The target is a bacterial polymerase nucleotidyl transferase domain-containing protein.

Target sequence: MPTPRPTDPILARFRTALAETYGDRLARAVLYGSRARGEAQPDSDYDIAVFLRDMPDRFVEMNRLADLGTAILYETGGVIHALPYPATTYDDVRMPLMHEIRAEGLDL

Starting nanobody (VHH), numbered sequentially along the chain: EVQLVESGGGLVQPGRSLTLSCAASGFTVSSYDMGWYRQAPGKQRELVAAIAKAGTYYADSVKGRFTISRDNAKNSIYLQMNSLRPEDTALYYCAAFDNVDMEDYWGQGTQVTVSS

The two are predicted to dock like this:
């Protein structure tokens, strides 16, 4: 069974924004860091890895995610730190970050 | 220019200890995820231990025997290797990962040989 989706309203809003922006290109979005571990403070950032099936220009997607995060900040006060990765990177066994994401991450 | 220089490898008997050092320049070691990797002849390179914002990771084969650490004042990371076994014989590499730019940096490696 997949891990249950987080119920946090800020994450629900961001999930919707990602789906509207990326559609079928969105392979996976994963919350990691202190919020995924249940160690977060109320003012902790939301660390999110966004996995895209087609990403010819990563800087374009970095800017787009930053714009989505700014909208969330204005609407909710929540701070989203989101970075895009190629979908295949999720399974990269060499990256320490991907090990953390697979071990502790929560799918949005 | 990012550079990583490993040292501390050598020939040791089983059961003994070694400490590997990785001196970094061109970046601050606390800014990147960093790790120790090893590659034995004819085998794929494997992650041995990593130190990241979220904490540390150890491969199952080294848990309880190896310890990774970071010394920001010396801009270095270390791998303390205790209770060494012949199967730990490998070329050991230090690596640093810039997850924002999707860049990885590697040292040249230091050889560890565990043999009677």

Every structure and every change in binding described here comes from calculation, not from experiment.

## Candidate 1: Phe97Ile and Met102Tyr

Phe97Ile and Met102Tyr, both in the binder's CDR3 loop, together reduce predicted binding. Neither the starting nanobody nor this candidate can be placed reliably on the target, so the loss cannot be traced to a contact or to either edit. The start remains the parent sequence, on which the next edit is made.

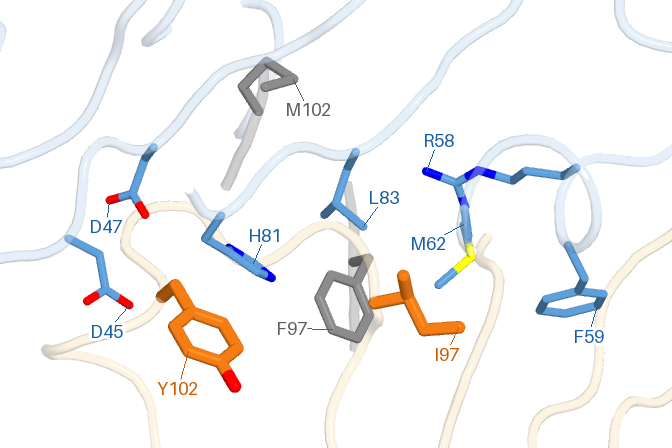
Phe97Ile and Met102Tyr near target Arg58, Phe59, Met62 and Leu83, with the old binder laid onto the new pose, old side chains in gray, new ones in orange and target residues in blue. Dashes in these pictures mark polar contacts in a single prediction; the text goes by what most predictions agree on, which may be fewer bonds.

## Candidate 2: Met102Gly

Met102Gly is disfavored by the calculation and is dropped. Glycine removes a hydrophobic side chain and makes CDR3 more flexible. Either change could be costly, but both complexes are too uncertain to tell.

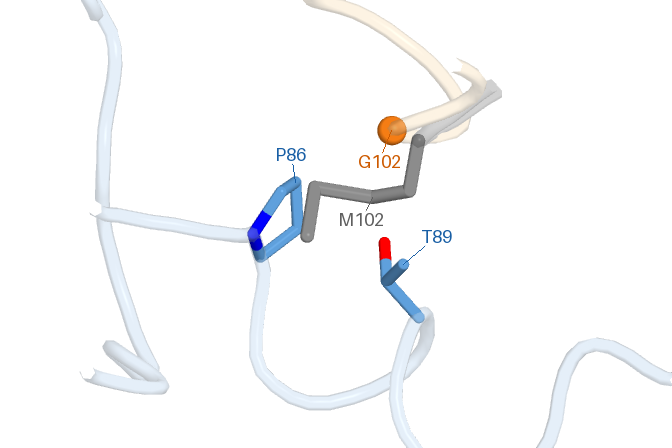
Met102Gly near target Pro86 and Thr89, with the old binder laid onto the new pose.

## Candidate 3: Ala54Leu

In CDR2, Ala54Leu is predicted to diminish binding, and the parent sequence stands. The position may have little room for a larger side chain, although no dependable pose supports that inference.

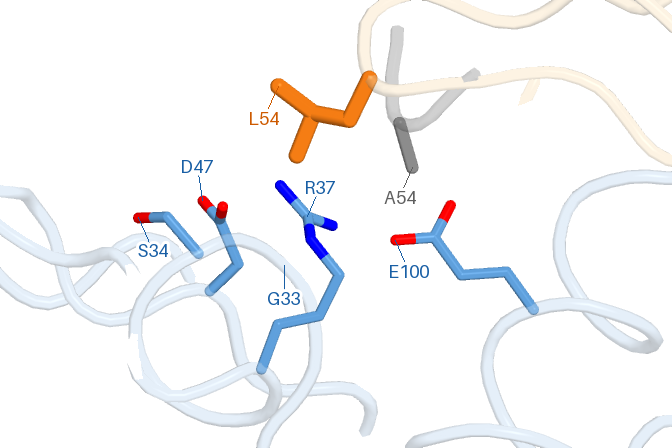
Ala54Leu with target Ser34, Arg37, Asp47 and Glu100.

## Candidate 4: Asp33Thr and Tyr57Trp

With Asp33Thr in CDR1 and Tyr57Trp in CDR2, the nanobody is less likely to bind, by the model. One edit removes a charge and the other enlarges an aromatic ring, but the binding geometry stays unresolved and offers no explanation. Neither is kept.

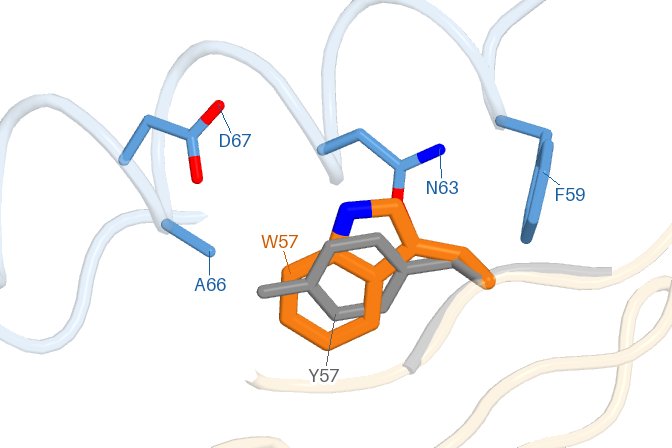
Tyr57Trp near target Phe59, Asn63, Ala66 and Asp67, with the old binder laid onto the new pose.

## Candidate 5: Gly55Asn

Gly55Asn in CDR2 improves predicted binding. The model now settles on a defined complex, in which the new asparagine forms a hydrogen bond with Glu104 on a target helix. An amide is a natural donor for a carboxylate, and replacing glycine may also steady the loop. This candidate becomes the parent sequence.

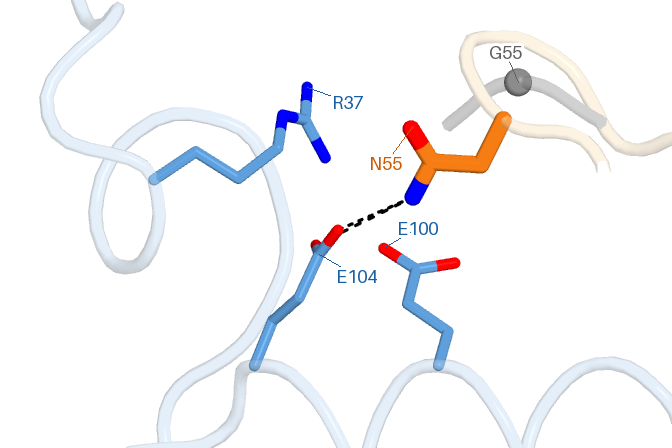
Gly55Asn with target Arg37, Glu100 and Glu104.

## Candidate 6: Phe97Val

Phe97Val sharply reduces predicted binding and is set aside. In the parent sequence, this CDR3 ring rests against target Met95 and Pro96, where a loop runs into a helix. With valine, the binder's placement becomes uncertain again. A short, branched side chain probably cannot cover the nonpolar surface that the ring reaches.

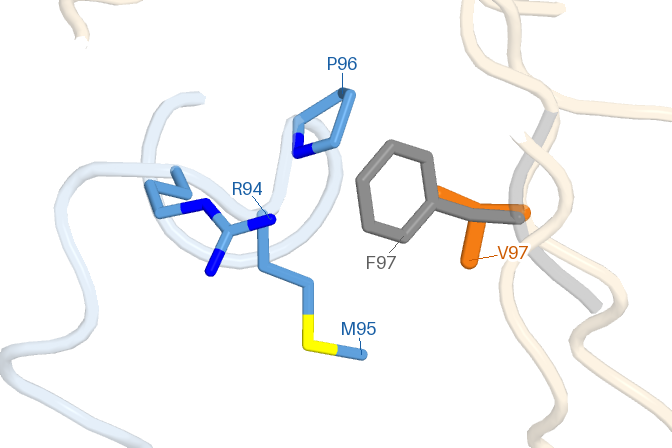
Phe97Val near target Arg94, Met95 and Pro96, with the candidate laid onto the parent's pose.

## Candidate 7: Ala52Leu

Ala52Leu in CDR2 is predicted to boost binding greatly. Alanine has no consistent partner, whereas leucine lies against target Pro96, Leu97 and Glu100, plausibly filling a gap beside the helix.

The surrounding interface adjusts. Binder Asn55 gains a hydrogen bond to target Glu100, while binder Asp33, Leu47 and Phe97 lose touch with target Pro96, His99 and Met95, respectively. The gains appear to outweigh those losses, and Leu52 joins Asn55 in the parent sequence.

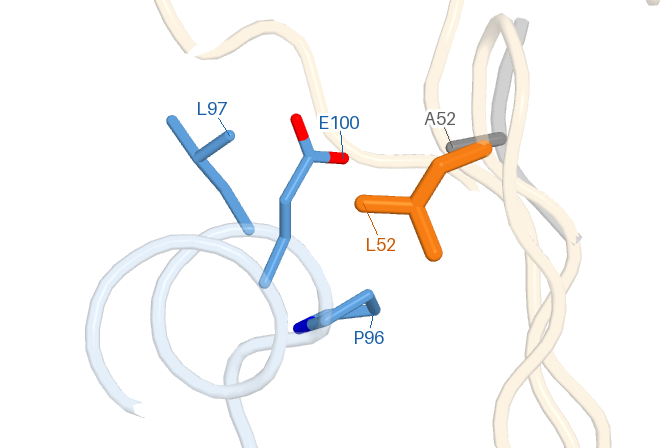
Ala52Leu with target Pro96, Leu97 and Glu100.

## Candidate 8: Phe97Ile

The calculation strongly disfavors Phe97Ile, here made alone. The parent's phenylalanine sits on target Pro96, but the isoleucine candidate has no well-defined pose. Hydrophobicity by itself seems insufficient, perhaps because a flat aromatic face fits a proline ring especially well. The binder keeps Phe97.

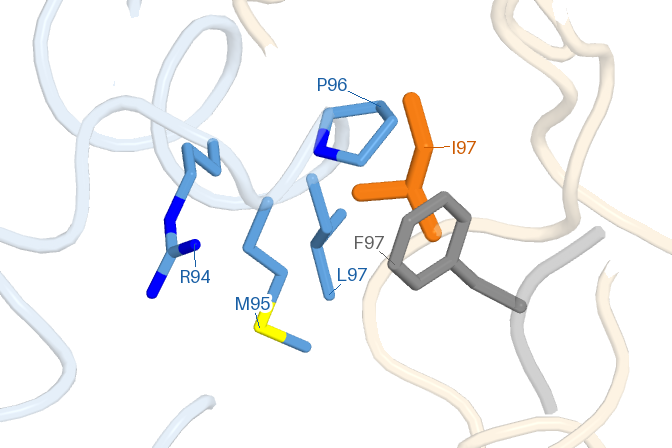
Phe97Ile near target Arg94, Met95, Pro96 and Leu97, with the candidate laid onto the parent's pose.

## Candidate 9: Asp101Gly

Asp101Gly in CDR3 leaves predicted binding essentially unchanged. Both residues only graze target Arg58, so the aspartate seems to gain little from the nearby positive charge. Binder Val100 picks up a contact with target Leu83 without evident net benefit, and the edit is not adopted.

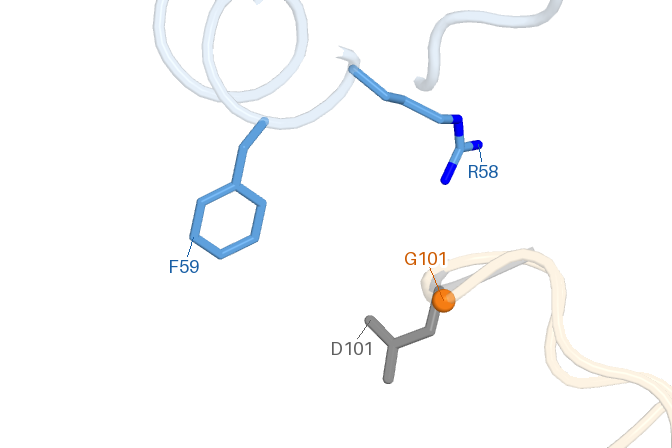
Asp101Gly with target Arg58 and Phe59.

## Candidate 10: Met102Asp

With Met102Asp, predicted binding is reduced. Methionine lies along target Arg58 and the strand residue Tyr85. Aspartate still touches the arginine, though without a salt bridge, and loses the tyrosine. The site appears to prefer nonpolar reach to a short acid, and the methionine stays.

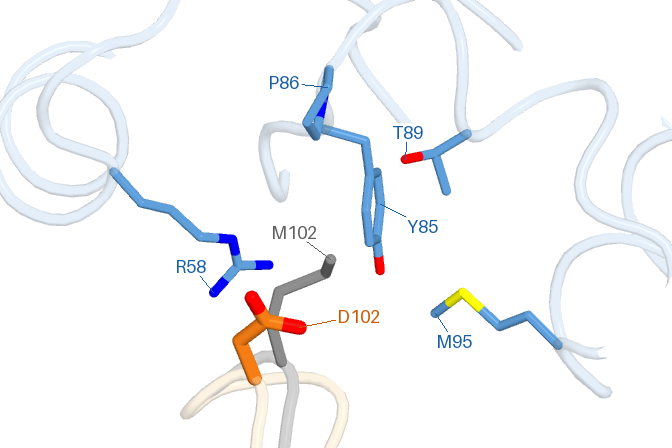
Met102Asp with target Arg58, Tyr85, Pro86 and Met95.

## Candidate 11: Tyr57Ile and Phe97Tyr

Combining Tyr57Ile with Phe97Tyr makes no appreciable difference to predicted binding. Binder Ile57 keeps the contact with target His99 and adds Glu100. Binder Tyr97 still covers target Pro96, extends over Arg94 and Met95, and hydrogen-bonds to the Arg94 backbone. Binder Asp33, Leu47 and Asn55 also gain packing against target Pro96, His99 and Glu100, respectively.

The richer contacts do not explain the neutral result, and one edit could be masking the other. Neither is carried forward.

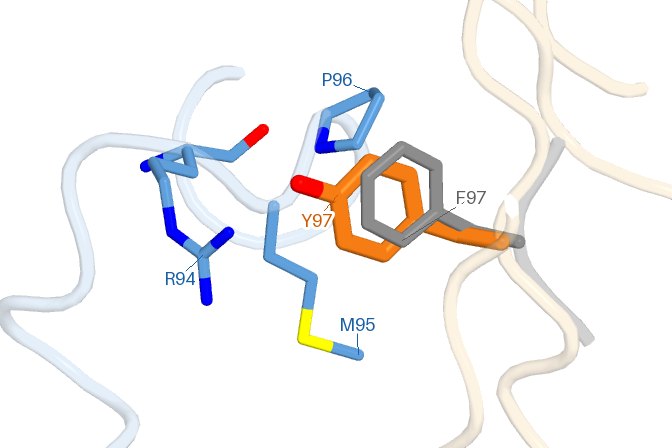
Phe97Tyr with target Arg94, Met95 and Pro96.

## Candidate 12: Ala54Trp and Asn99Phe

Ala54Trp and Asn99Phe together make the nanobody much less likely to bind, by the model. In the parent sequence, Ala54 brushes target Arg37, while Asn99 in CDR3 makes a backbone hydrogen bond to target Arg58 and touches target Leu97. With both large rings present, no reliable complex emerges. Crowding at either position is plausible, and both edits are discarded.

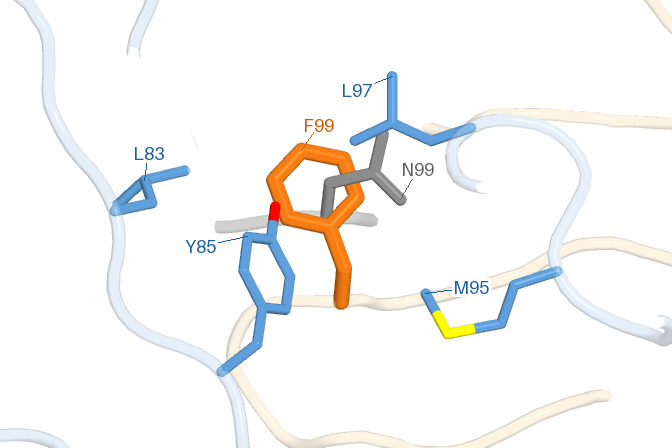
Asn99Phe with target Leu83, Tyr85, Met95 and Leu97.

## Candidate 13: Phe97Gly

Phe97Gly is predicted to diminish binding severely and is not kept. It deletes the ring that covers target Pro96, and the pose becomes indeterminate. Glycine, valine and isoleucine all fare alike here, which strengthens the inference that the aromatic ring anchors CDR3.

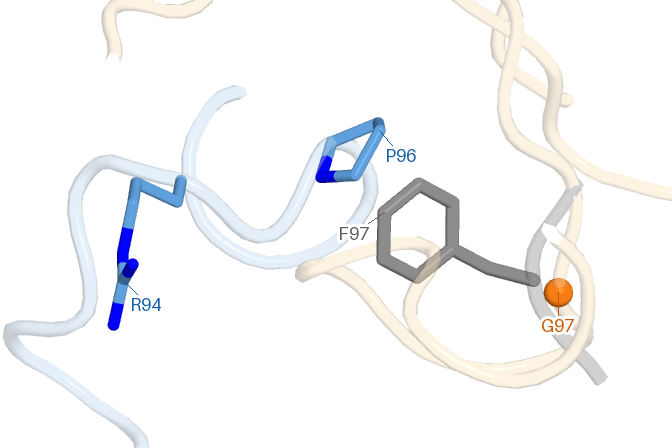
Phe97Gly near target Arg94 and Pro96, with the candidate laid onto the parent's pose.

## Candidate 14: Ala54Gly and Val100Trp

The pair Ala54Gly and Val100Trp is favored by the calculation. In CDR2, a glancing contact with target Arg37 becomes a backbone hydrogen bond, perhaps because glycine lets the loop approach more closely. In CDR3, tryptophan preserves valine's backbone hydrogen bond to target Arg58 and spreads over the hydrophobic target residues Met62 and Leu83.

Binder Leu47 and Phe97 regain their respective contacts with target His99 and Met95, while binder Leu52 parts from target Glu100. Neither edit can be credited separately, and both enter the parent sequence.

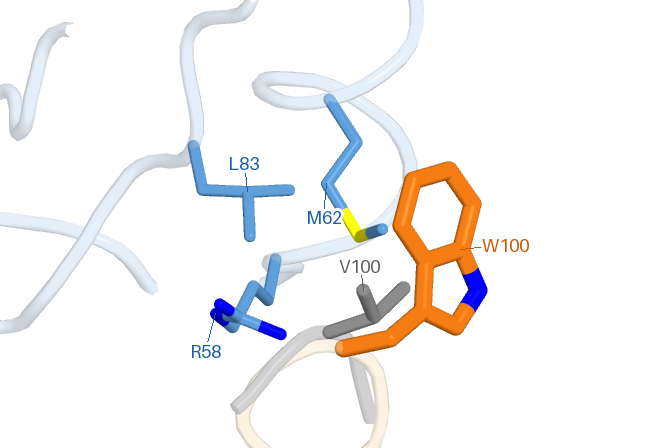
Val100Trp with target Arg58, Met62 and Leu83.

## Candidate 15: Trp100Phe

After Trp100Phe, predicted binding is about the same. Phenylalanine retains the backbone hydrogen bond to target Arg58 and the packing against target Met62 and Leu83, and binder Met102 additionally reaches target Pro86. The smaller ring seems sufficient for this patch, but the parent sequence keeps tryptophan.

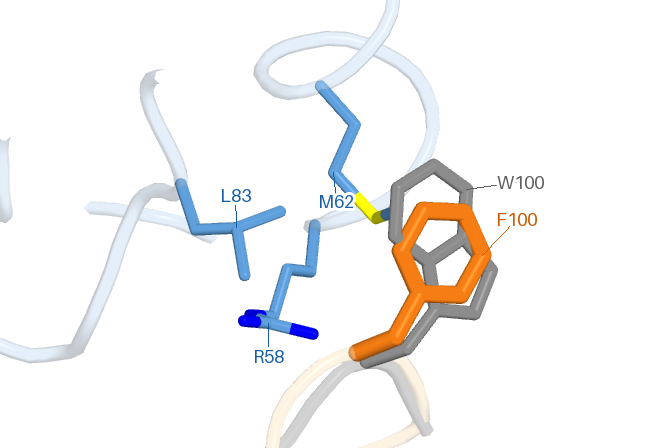
Trp100Phe with target Arg58, Met62 and Leu83.

## Candidate 16: Asn55Tyr

Asn55Tyr is neither favored nor disfavored by the calculation. Asparagine touches target Arg37 and Glu100 and hydrogen-bonds to target Glu100 and Glu104. Tyrosine instead lies along the target helix, against His99, Glu100, Ala103 and Glu104.

Elsewhere, binder Phe97 loses target Met95, and binder Asp104 loses its salt bridge with target Arg94. Broader packing may compensate for the missing polar bonds. Asparagine is retained.

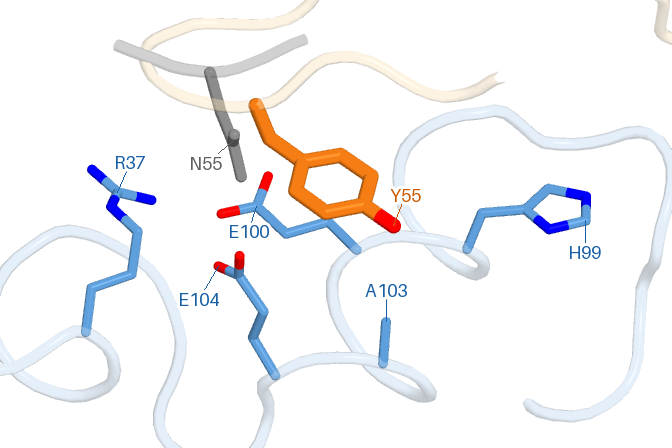
Asn55Tyr with target Arg37, His99, Glu100, Ala103 and Glu104.

## Candidate 17: Leu52Phe and Asp101Glu

Leu52Phe with Asp101Glu greatly reduces predicted binding. Phenylalanine keeps leucine's contacts with target Pro96 and Leu97 and adds target Glu100, to which binder Asn55 no longer hydrogen-bonds. The new glutamate, like aspartate, hardly meets target Arg58.

The bulkier ring may disturb CDR2, but the edits are not separated, and these modest contact changes do not account for so large a loss. The parent sequence stands.

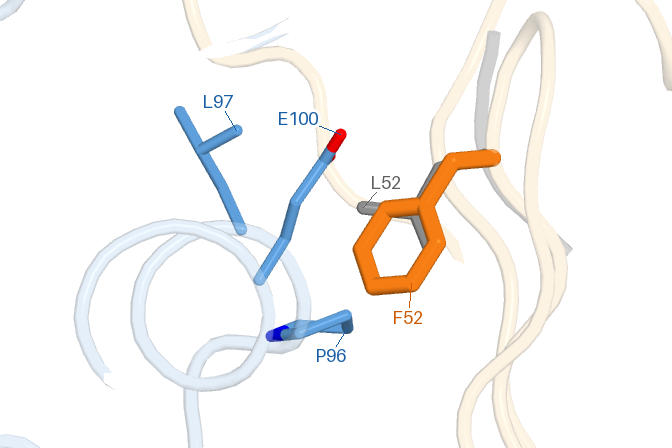
Leu52Phe with target Pro96, Leu97 and Glu100.

## Candidate 18: Met102Leu

Met102Leu leaves predicted binding effectively unchanged and is not taken up. Leucine contacts target Arg58 and Tyr85 as methionine does, and binder Phe97 gains a contact with target Arg94. Set beside the losses with glycine and aspartate, this suggests that nonpolar bulk matters here and that sulfur is dispensable.

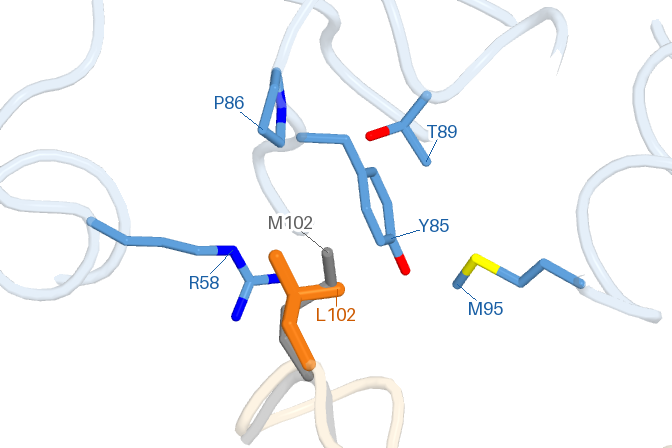
Met102Leu with target Arg58, Tyr85, Pro86 and Met95.

## Candidate 19: Leu52Ser and Trp100Glu

Together, Leu52Ser and Trp100Glu are strongly disfavored by the calculation. The parent's leucine covers target Pro96 and Leu97, and its tryptophan covers target Met62 and Leu83. With a small hydroxyl side chain and a carboxylate in their place, the model cannot position the binder with confidence. Lost hydrophobic burial is the likely cause, though each edit's share is unknown. Neither is kept.

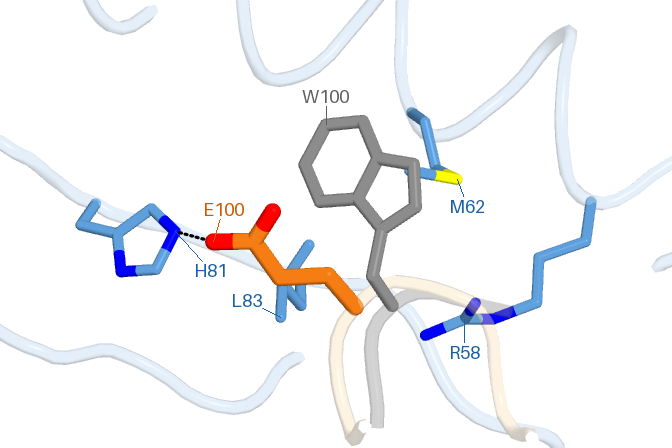
Trp100Glu with target Arg58, Met62, His81 and Leu83.

## What the target asks of a binder

The best design overall is candidate 14, which carries Ala52Leu, Ala54Gly, Gly55Asn and Val100Trp. Its predicted binding is greatly improved over the start, and its interface is modelled with confidence.

Final sequence: EVQLVESGGGLVQPGRSLTLSCAASGFTVSSYDMGWYRQAPGKQRELVAAILKGNTYYADSVKGRFTISRDNAKNSIYLQMNSLRPEDTALYYCAAFDNWDMEDYWGQGTQVTVSS

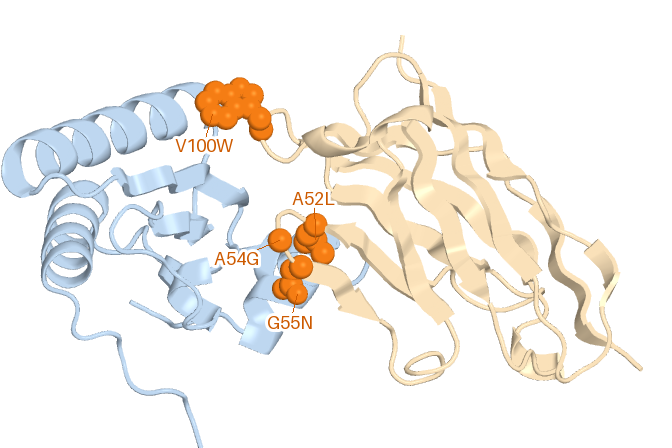
The whole final complex, with the target in pale blue, the binder in pale orange and the side chains that differ from the start as orange spheres.

The predictions favor a hydrophobic core around target Met95, Pro96 and Leu97, supplied by leucine at binder position 52 and an aromatic ring at binder position 97. Phenylalanine is the best-supported ring, with tyrosine tolerated in a paired edit. Binder Asp33, Ala50 and Asn99 also touch this patch.

Along CDR3, the model favors backbone hydrogen bonds from positions 99 and 100 to target Arg58. Tryptophan or phenylalanine at position 100 covers target Met62 and Leu83, and methionine or leucine at position 102 reaches target Tyr85. The side chain at binder position 101 appears dispensable.

In CDR2, position 55 is predicted to do about equally well with hydrogen-bonding asparagine or broadly packing tyrosine beside target Glu100 and Glu104. Binder position 54, next to target Arg37, seems best kept small. Further contacts, none tested in isolation, join binder Tyr37 and Asp104 to target Arg94, and binder Leu47 and Tyr57 to target His99.

Within the binder, the predictions argue against glycine, valine or isoleucine at position 97, glycine or aspartate at 102, and leucine at 54. On the less direct evidence of paired edits, they also discourage phenylalanine at 52, large rings at 54 and 99, and polar replacements for the hydrophobic side chains at 52 and 100.